# Substitutions in a nanobody against a bacterial HEAT repeat protein

The target is a bacterial HEAT repeat domain-containing protein: MQAVLTNPIKLIKSCADKSKKFPKDVIPYLLKASENADNKTRNDIENHIVKMGESAIPTLINALRNSKGTTRALIAMTLIRLGSASIEPLQVAYEKNLENQWIVNYIVSEIQGTQRPLSNVVNLKKVLVG

The starting nanobody, numbered sequentially, is: EVQLVESGGGLVQPGGSLRLSCAASGFTFGYSSDSWVRQAPGKGLEWVSYISARGGRKNYADSVKGRFTISRDNSKNTLYLQMNSLRAEDTASYYCARYSIEGGLRKVWGQGTLVTVSS

Co-folded model of the target and the binder:
Amino acid sequence: MQAVLTNPIKLIKSCADKSKKFPKDVIPYLLKASENADNKTRNDIENHIVKMGESAIPTLINALRNSKGTTRALIAMTLIRLGSASIEPLQVAYEKNLENQWIVNYIVSEIQGTQRPLSNVVNLKKVLVG
Amino acid sequence: EVQLVESGGGLVQPGGSLRLSCAASGFTFGYSSDSWVRQAPGKGLEWVSYISARGGRKNYADSVKGRFTISRDNSKNTLYLQMNSLRAEDTASYYCARYSIEGGLRKVWGQGTLVTVSS
């Protein structure tokens, strides 16, 4: 277990070699390993979880709730790449969670390809001043 | 600090082409979705194009479909807009806009780059 947690690429290869099937609990270990990983390793983790398919969705939705930083971005990207199957479970899980509606809405809009409406005229001078 | 810098604008004749770039700094590229927006002189903002964070989805305003192509290169942290068959009505300041999710949803705009399509 300790050696597995210190090398996420070795974990990915080991699981693929044995059965092409991961235990559900491997996703939390991969997400933990991603917190301090370089971009290549984070991309490898993302790709591997996507290959696990829709069965990963409940675990990813649960992990999203308390995620921050690049780990949150990785979980969000993975749910987006898993596609429309992510939408209903995500919306149901976060129905009464106002604090996280922004990321739920972001994920859903990315899956559906919906342009975010510009609700107000954009103040481009604030960007230049700031 | 997150910053976006557009470049590649200029004067071009009708029917010509330009490629706009938007360089980003201050956050991990590939975890944001991006848009191009334009503003013609004396007019309001018009959304032009959208690309998803991983480049798999692209959308365009009807006024530019078939002539403009949005793309991104996550290794260079850069967004592109290839503009072909330019028309006078494409004259505008062009801005890139980005939503980043790493530190909370943040909408960031660049300074703009002027495209003038004139004989």
């Amino acid at each position: 277990m300790q050696a597995v947690l210190t090398n996420p690429i070795k974990l990915i290869k080991s699981c693929a070699d044995k059965s092409k099937k991961f235990p559900k609990d491997v996703i939390p270990y991969l997400l933990k390993a991603s917190e301090n990983a370089d971009n290549k390793t984070r991309n490898d983790i993302e790709n591997h979880i996507v290959k696990m398919g829709e069965s990963a969705i409940p675990t990813l939705i649960n992990a999203l709730r308390n995620s921050k930083g690049t780990t949150r971005a990785l979980i969000a990207m993975t749910l987006i790449r898993l596609g429309s199957a992510s939408i209903e479970p995500l919306q149901v899980a976060y129905e009464k969670n106002l604090e996280n509606q922004w990321i739920v809405n972001y994920i859903v809009s990315e899956i559906q390809g919906t342009q975010r409406p510009l609700s107000n005229v954009v103040n481009l001078k604030k960007v230049l001043v700031g | 600090e997150v910053q976006l810098v557009e470049s590649g604008g200029g004067l071009v004749q009708p029917g010509g082409s330009l490629r706009l770039s938007c360089a980003a700094s201050g956050f991990t590229f590939g975890y944001s979705s991006d848009s191009w927006v334009r503003q013609a002189p004396g007019k309001g903002l018009e959304w032009v194009s959208y690309i998803s964070a991983r480049g798999g989805r692209k959308n365009y305003a009807d006024s530019v479909k078939g002539r403009f192509t949005i793309s991104r290169d996550n290794s260079k942290n850069t967004l592109y807009l290839q503009m072909n068959s330019l028309r006078a009505e494409d004259t505008a300041s062009y801005y890139c806009a980005r939503y980043s999710i790493e530190g909370g949803l943040r909408k960031v705009w660049g300074q703009g780059t002027l495209v003038t399509v004139s004989s």

Every structure and binding effect described here is predicted by computation rather than measured.

## S33R

S33R, in the binder's CDR1, has essentially no effect on predicted binding. Neither the starting sequence nor this variant docks in a reliable orientation, so no contacts can be assigned to the longer, positively charged side chain. Ser33 stays.

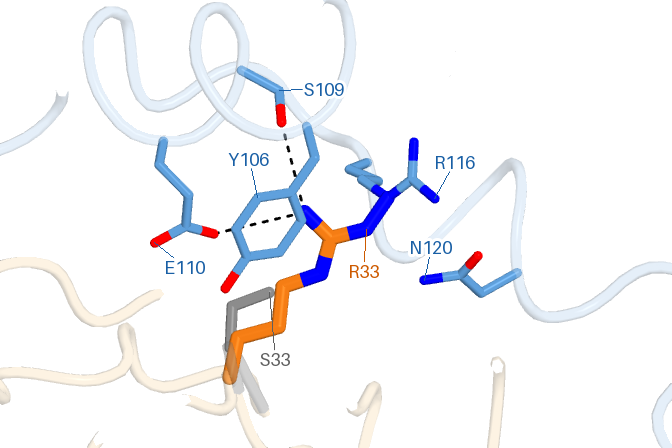
S33R near target Tyr106, Glu110 and Arg116, with the old side chain in gray, the new one in orange and target residues in blue. In every panel, a dashed line is a polar contact in that particular model; the text follows the consensus of the predictions, so the two can differ.

## G104L

With G104L, in CDR3, predicted binding gets worse. Leucine adds bulk and restricts a backbone that glycine leaves flexible, but with both complexes poorly defined, the cause is uncertain. Gly104 is retained.

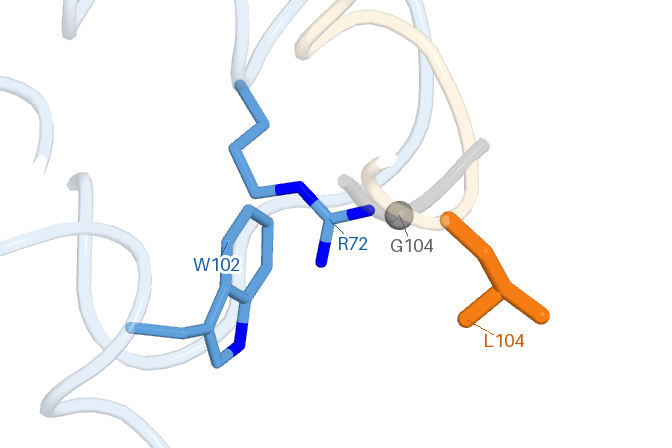
G104L with target Arg72 and Trp102.

## Y99N and I101Q

When Y99N and I101Q are introduced into CDR3, the modelled complex is weaker. Both replace largely hydrophobic side chains with polar amides. The docking remains unreliable and the two effects cannot be separated. Neither substitution is kept.

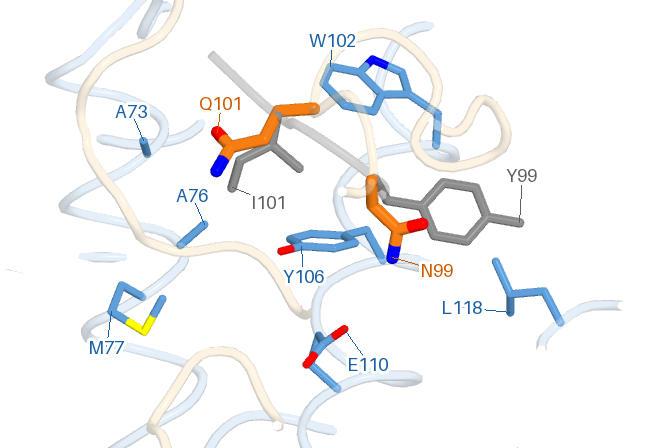
Y99N and I101Q with target residues including Ala73, Met77, Trp102 and Tyr106.

## I101L

I101L leaves the predicted interaction essentially undisturbed. Leucine preserves the size and hydrophobicity of this CDR3 residue and changes only its branching. There is still no dependable binding geometry, and the starting sequence remains the parent sequence.

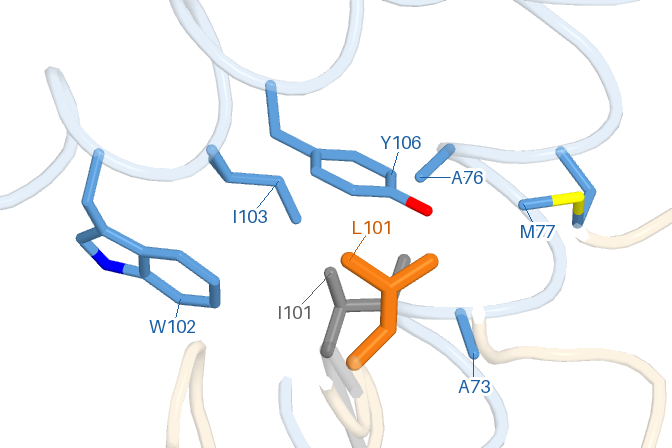
I101L with target Ala73, Ala76, Ile103 and Tyr106.

## G30F and Y99R

The predicted affinity conferred by G30F and Y99R far exceeds that of the parent sequence. A well-defined complex now appears. In CDR1, Phe30 supplies a ring where glycine had no side chain and rests against target Asn39. In CDR3, Arg99 lies against target Tyr106, although it also approaches the like charge of target Arg116.

Both contacts bury surface and may help settle the nanobody in one orientation, but neither substitution can be credited alone. The pair is carried forward.

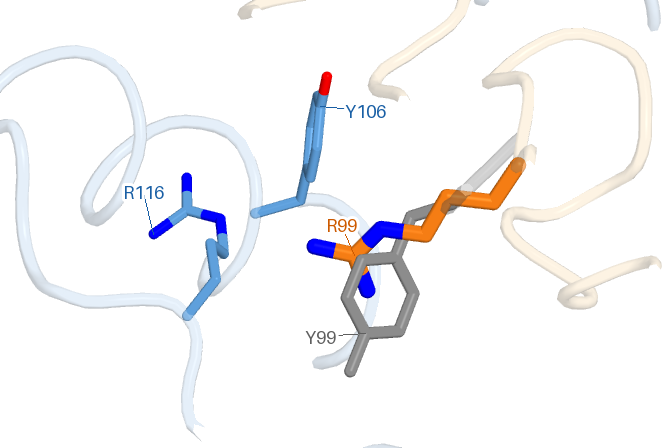
Y99R with target Tyr106 and Arg116.

## F30N and K107H

F30N and K107H together weaken predicted binding. Binder residue 30 trades its packing on target Asn39 for a hydrogen bond to Asn43. In CDR3, Lys107 only grazes target Asn120, and histidine likewise just brushes Val127.

Elsewhere, binder Ile101 gains packing on target Trp102 and Ile103, but binder Ser33 loses its hydrogen bond to target Tyr106 and binder Glu102 leaves target Ala73. The new contacts apparently do not repay the losses, and the pair is discarded.

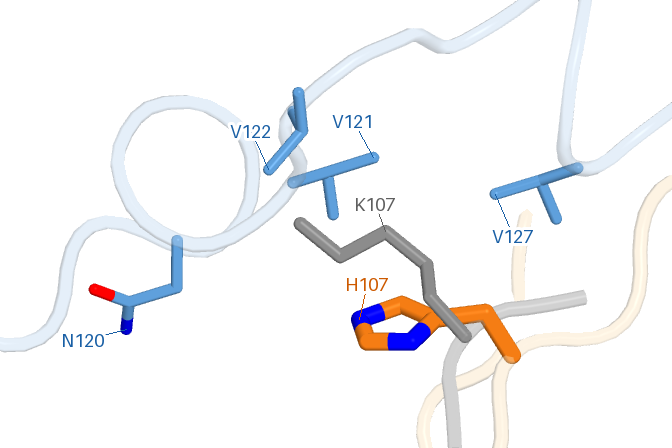
K107H with target Asn120, Val121, Val122 and Val127.

## A53V

With A53V, in CDR2, predicted binding gets better. Alanine already touches target Met77, and valine offers that flexible, nonpolar side chain two more methyl groups. Binder Tyr31 also gains packing on target Thr70, while binder Ser33 loses its hydrogen bond to target Tyr106. A closer hydrophobic fit probably outweighs the lost bond. Val53 joins the parent sequence.

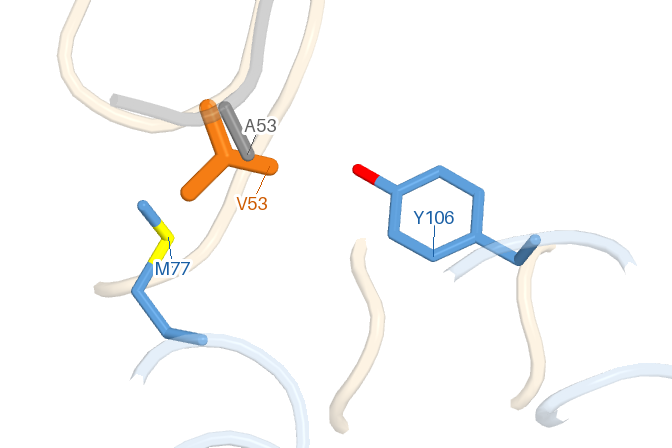
A53V with target Met77 and Tyr106.

## V53S and R54F

When V53S and R54F are introduced into CDR2, the modelled complex is much weaker. Ser53 still touches target Met77, though with a smaller, polar side chain. Binder Arg54 makes a hydrogen bond to target Asn43 and a salt bridge with Glu46, and packs on Met77. Phenylalanine keeps the Met77 contact and replaces a like-charge approach to target Arg81 with packing, but it can form neither polar bond.

The nanobody shifts, losing contacts with target Gly69, Thr70 and Leu118. Removing the arginine's bonds is a plausible cause, though serine may contribute. Val53 and Arg54 stay.

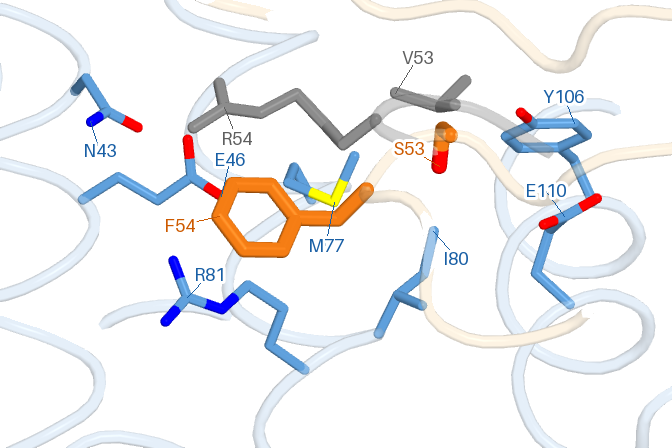
V53S and R54F with target Asn43, Glu46, Met77 and Arg81.

## Y31F

Y31F severely undermines the predicted interaction. In the parent sequence, this CDR1 tyrosine hydrogen-bonds to target Glu46 and packs against Thr70, Ala73, Leu74 and Met77. Phenylalanine lacks only the hydroxyl, yet it holds no stable contact with the target.

The nanobody moves: its Phe30 leaves target Asn39 for Arg42 and Ala73, its Ser32 meets target Tyr106, and its Arg54 loses target Asn43 and Met77. The hydroxyl seems to help position the ring, and with it the neighboring loops. Tyr31 is retained.

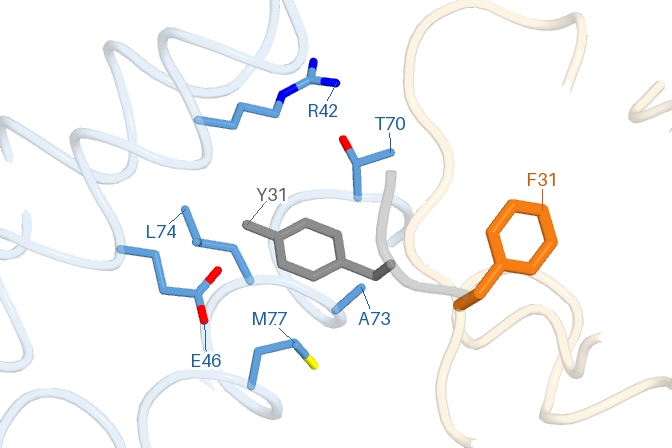
Y31F with target Glu46, Thr70, Ala73, Leu74 and Met77.

## R99D and G104Y

The predicted affinity conferred by R99D and G104Y falls far short of that of the parent sequence. Binder Arg99 by now only skims target Gln115 and Pro117, and the short, negative aspartate makes no lasting contact. Gly104 grazes target Trp102, whereas Tyr104 packs on Gly69.

CDR3 gains a backbone hydrogen bond from its Glu102 to target Gly69 and packing of its Arg106 on target Trp102, and Val53 in CDR2 reaches target Tyr106. However, binder Leu105 loses both of those aromatic residues, and binder Trp109 loses target Leu118. Either substitution could drive this apparently costly rearrangement, and neither is kept.

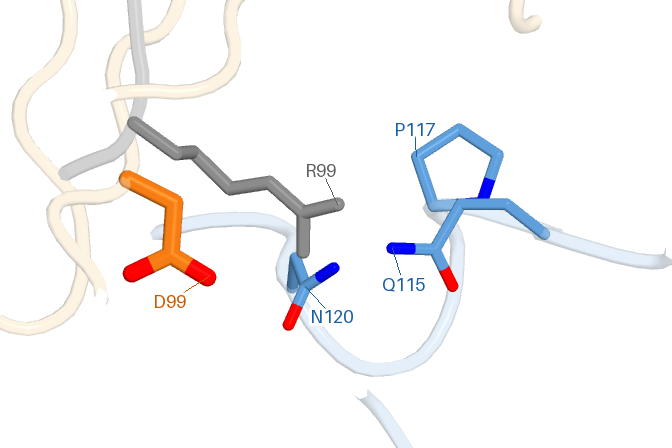
R99D with target Gln115, Pro117 and Asn120.

## R99K

R99K weakens predicted binding. Lysine keeps the positive charge and still brushes target Gln115, though no longer Pro117. The clearer losses lie elsewhere: binder Tyr31 separates from target Thr70, and binder Glu102 from Gly69 and Thr70. Charge alone thus seems insufficient, and arginine's flat guanidinium group may help support the loop arrangement. Arg99 stays.

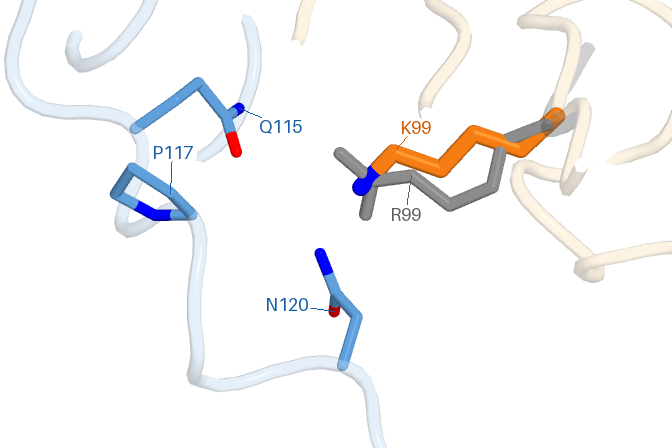
R99K with target Gln115, Pro117 and Asn120.

## R57K and K107H

With R57K and K107H, predicted binding gets much worse. In CDR2, Arg57 forms a salt bridge with target Glu110 and packs on Gly113, while the shorter lysine keeps only the packing. In this model of the parent sequence, binder Lys107 hydrogen-bonds to the backbone of target Pro117, whereas histidine makes no stable contact.

Binder Tyr31 also loses its hold on target Glu46 and Thr70. These combined losses could explain the decline, but each substitution's share is unknown. Both are set aside.

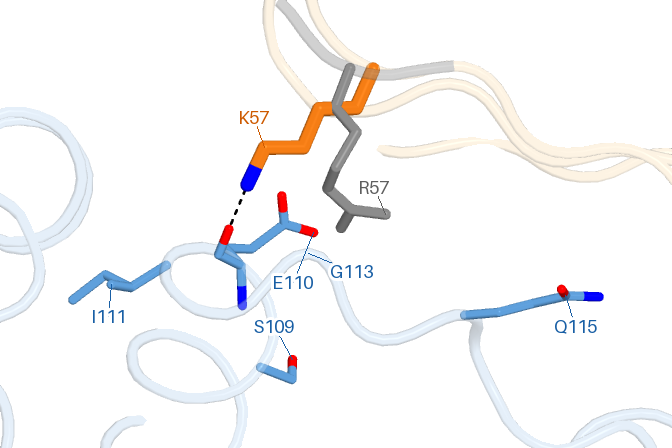
R57K with target Ser109, Glu110, Gly113 and Gln115.

## S32Y

When S32Y is introduced into CDR1, the modelled complex is tighter. Neither serine nor tyrosine touches the target consistently, so contacts do not explain the gain. The larger ring might brace the loop next to Tyr31, but that is conjecture. Tyr32 enters the parent sequence.

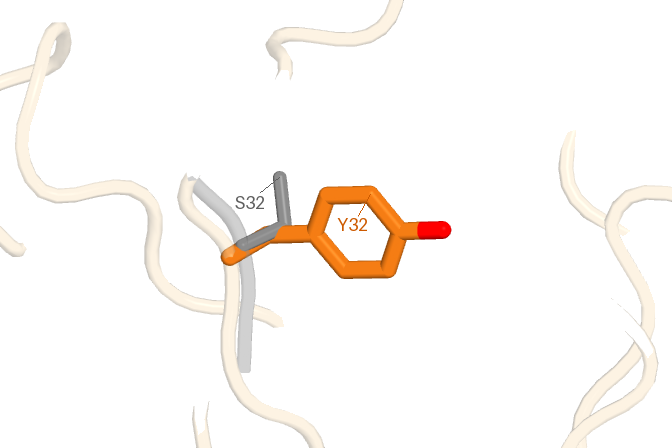
S32Y, with no target residue close enough to be drawn.

## F30Y and G104I

F30Y and G104I strongly undermine the predicted interaction. Binder Tyr30 keeps the packing on target Asn39 and adds a hydrogen bond to its backbone. Ile104 loses the glycine's slight contact with target Trp102, and the adjacent binder Leu105 comes away from target Tyr106.

Because leucine and tyrosine at position 104 also appear in poorer variants, the loop may need glycine's small size or flexibility. An effect of Tyr30 cannot be excluded, and neither substitution is kept.

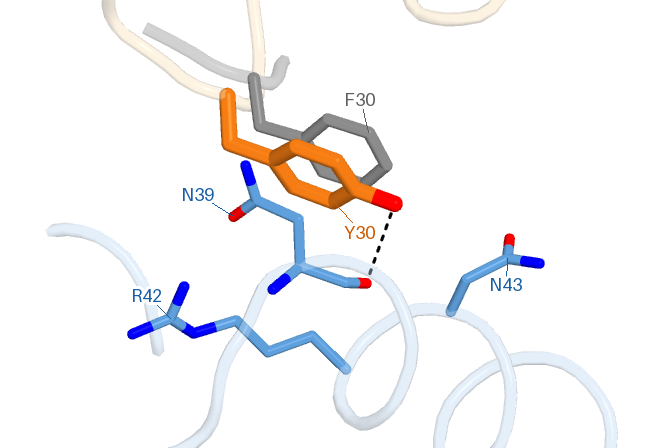
F30Y with target Asn39, Arg42 and Asn43.

## G56L and K107E

The predicted affinity conferred by G56L and K107E roughly equals that of the parent sequence. In CDR2, Leu56 reaches target Met77, where glycine makes no stable contact. Binder residue 107 goes from grazing target Leu118 to packing against it, despite the reversal of charge. The added contacts bring no evident benefit, and the parent sequence is unchanged.

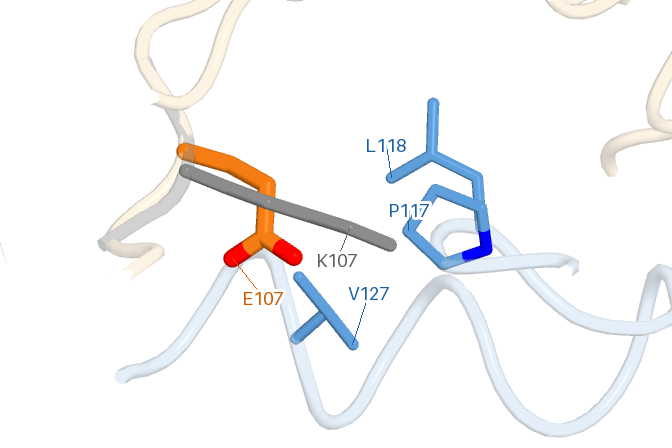
K107E with target Pro117, Leu118 and Val127.

## G56L

G56L alone has no appreciable effect on predicted binding. The leucine packs on target Met77 and Arg81, perhaps gaining only enough to offset the loss of glycine's backbone freedom. Comparison with the previous variant suggests that K107E is also roughly neutral, at least alongside Leu56. Gly56 stays.

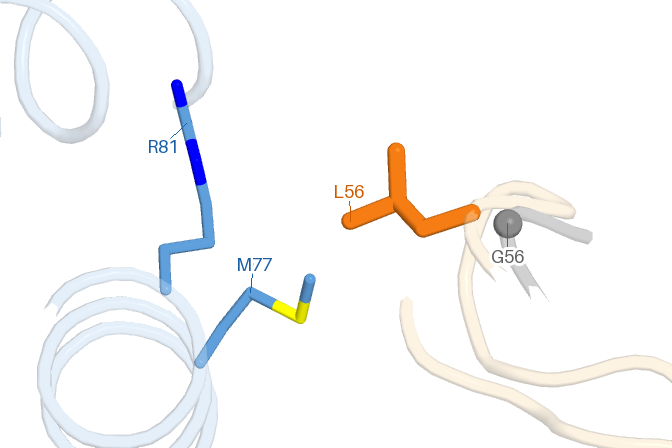
G56L with target Met77 and Arg81.

## What the target wants from a binder

The best design carries G30F, S32Y, A53V and Y99R. It has a confidently modelled interface and is predicted to bind far better than the starting nanobody.

Its sequence is: EVQLVESGGGLVQPGGSLRLSCAASGFTFFYYSDSWVRQAPGKGLEWVSYISVRGGRKNYADSVKGRFTISRDNSKNTLYLQMNSLRAEDTASYYCARRSIEGGLRKVWGQGTLVTVSS

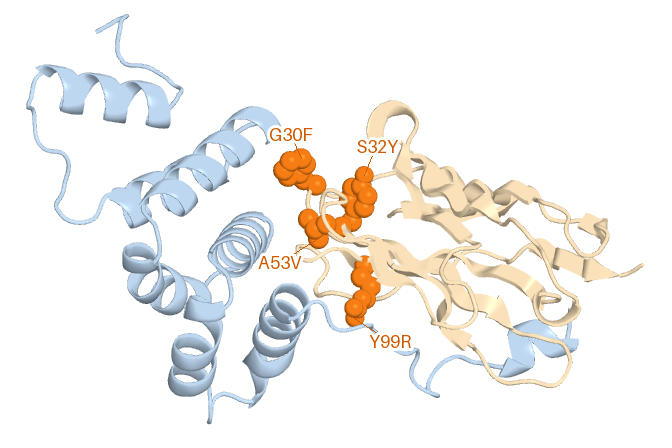
The final complex, with the target in pale blue, the binder in pale orange and the substituted side chains as orange spheres.

The predictions favor hydrophobic coverage of the target's helical surface. Binder Tyr31 covers target Thr70, Ala73, Leu74 and Met77, with Val53 also on Met77 and Phe30 on Asn39. In CDR3, Ile101 packs on target Ala73, Ala76 and Tyr106, Glu102 on Gly69, Thr70 and Ala73, and Leu105 on Trp102 and Tyr106. Framework residues Leu45 and Trp47 extend the interface to target Leu124 and Pro117.

They also favor long, positive side chains facing the target's glutamates. Binder Arg54 pairs with target Glu46 and hydrogen-bonds to Asn43, despite the nearby Arg81. Binder Arg57 pairs with target Glu110, which also accepts a hydrogen bond from binder Tyr50. Arginine at binder position 99 and tyrosine at 32 are preferred too, apparently for indirect reasons.

The models argue against bulk at binder position 104 and against removing the Tyr31 hydroxyl, even though its bond to Glu46 is not seen in every complex. Exchanging arginine for lysine is disfavored at 99 and, less certainly, at 57. Extra contacts at 56 or 107 bring no predicted gain, so the priority is to preserve the central packing and the salt bridges around it.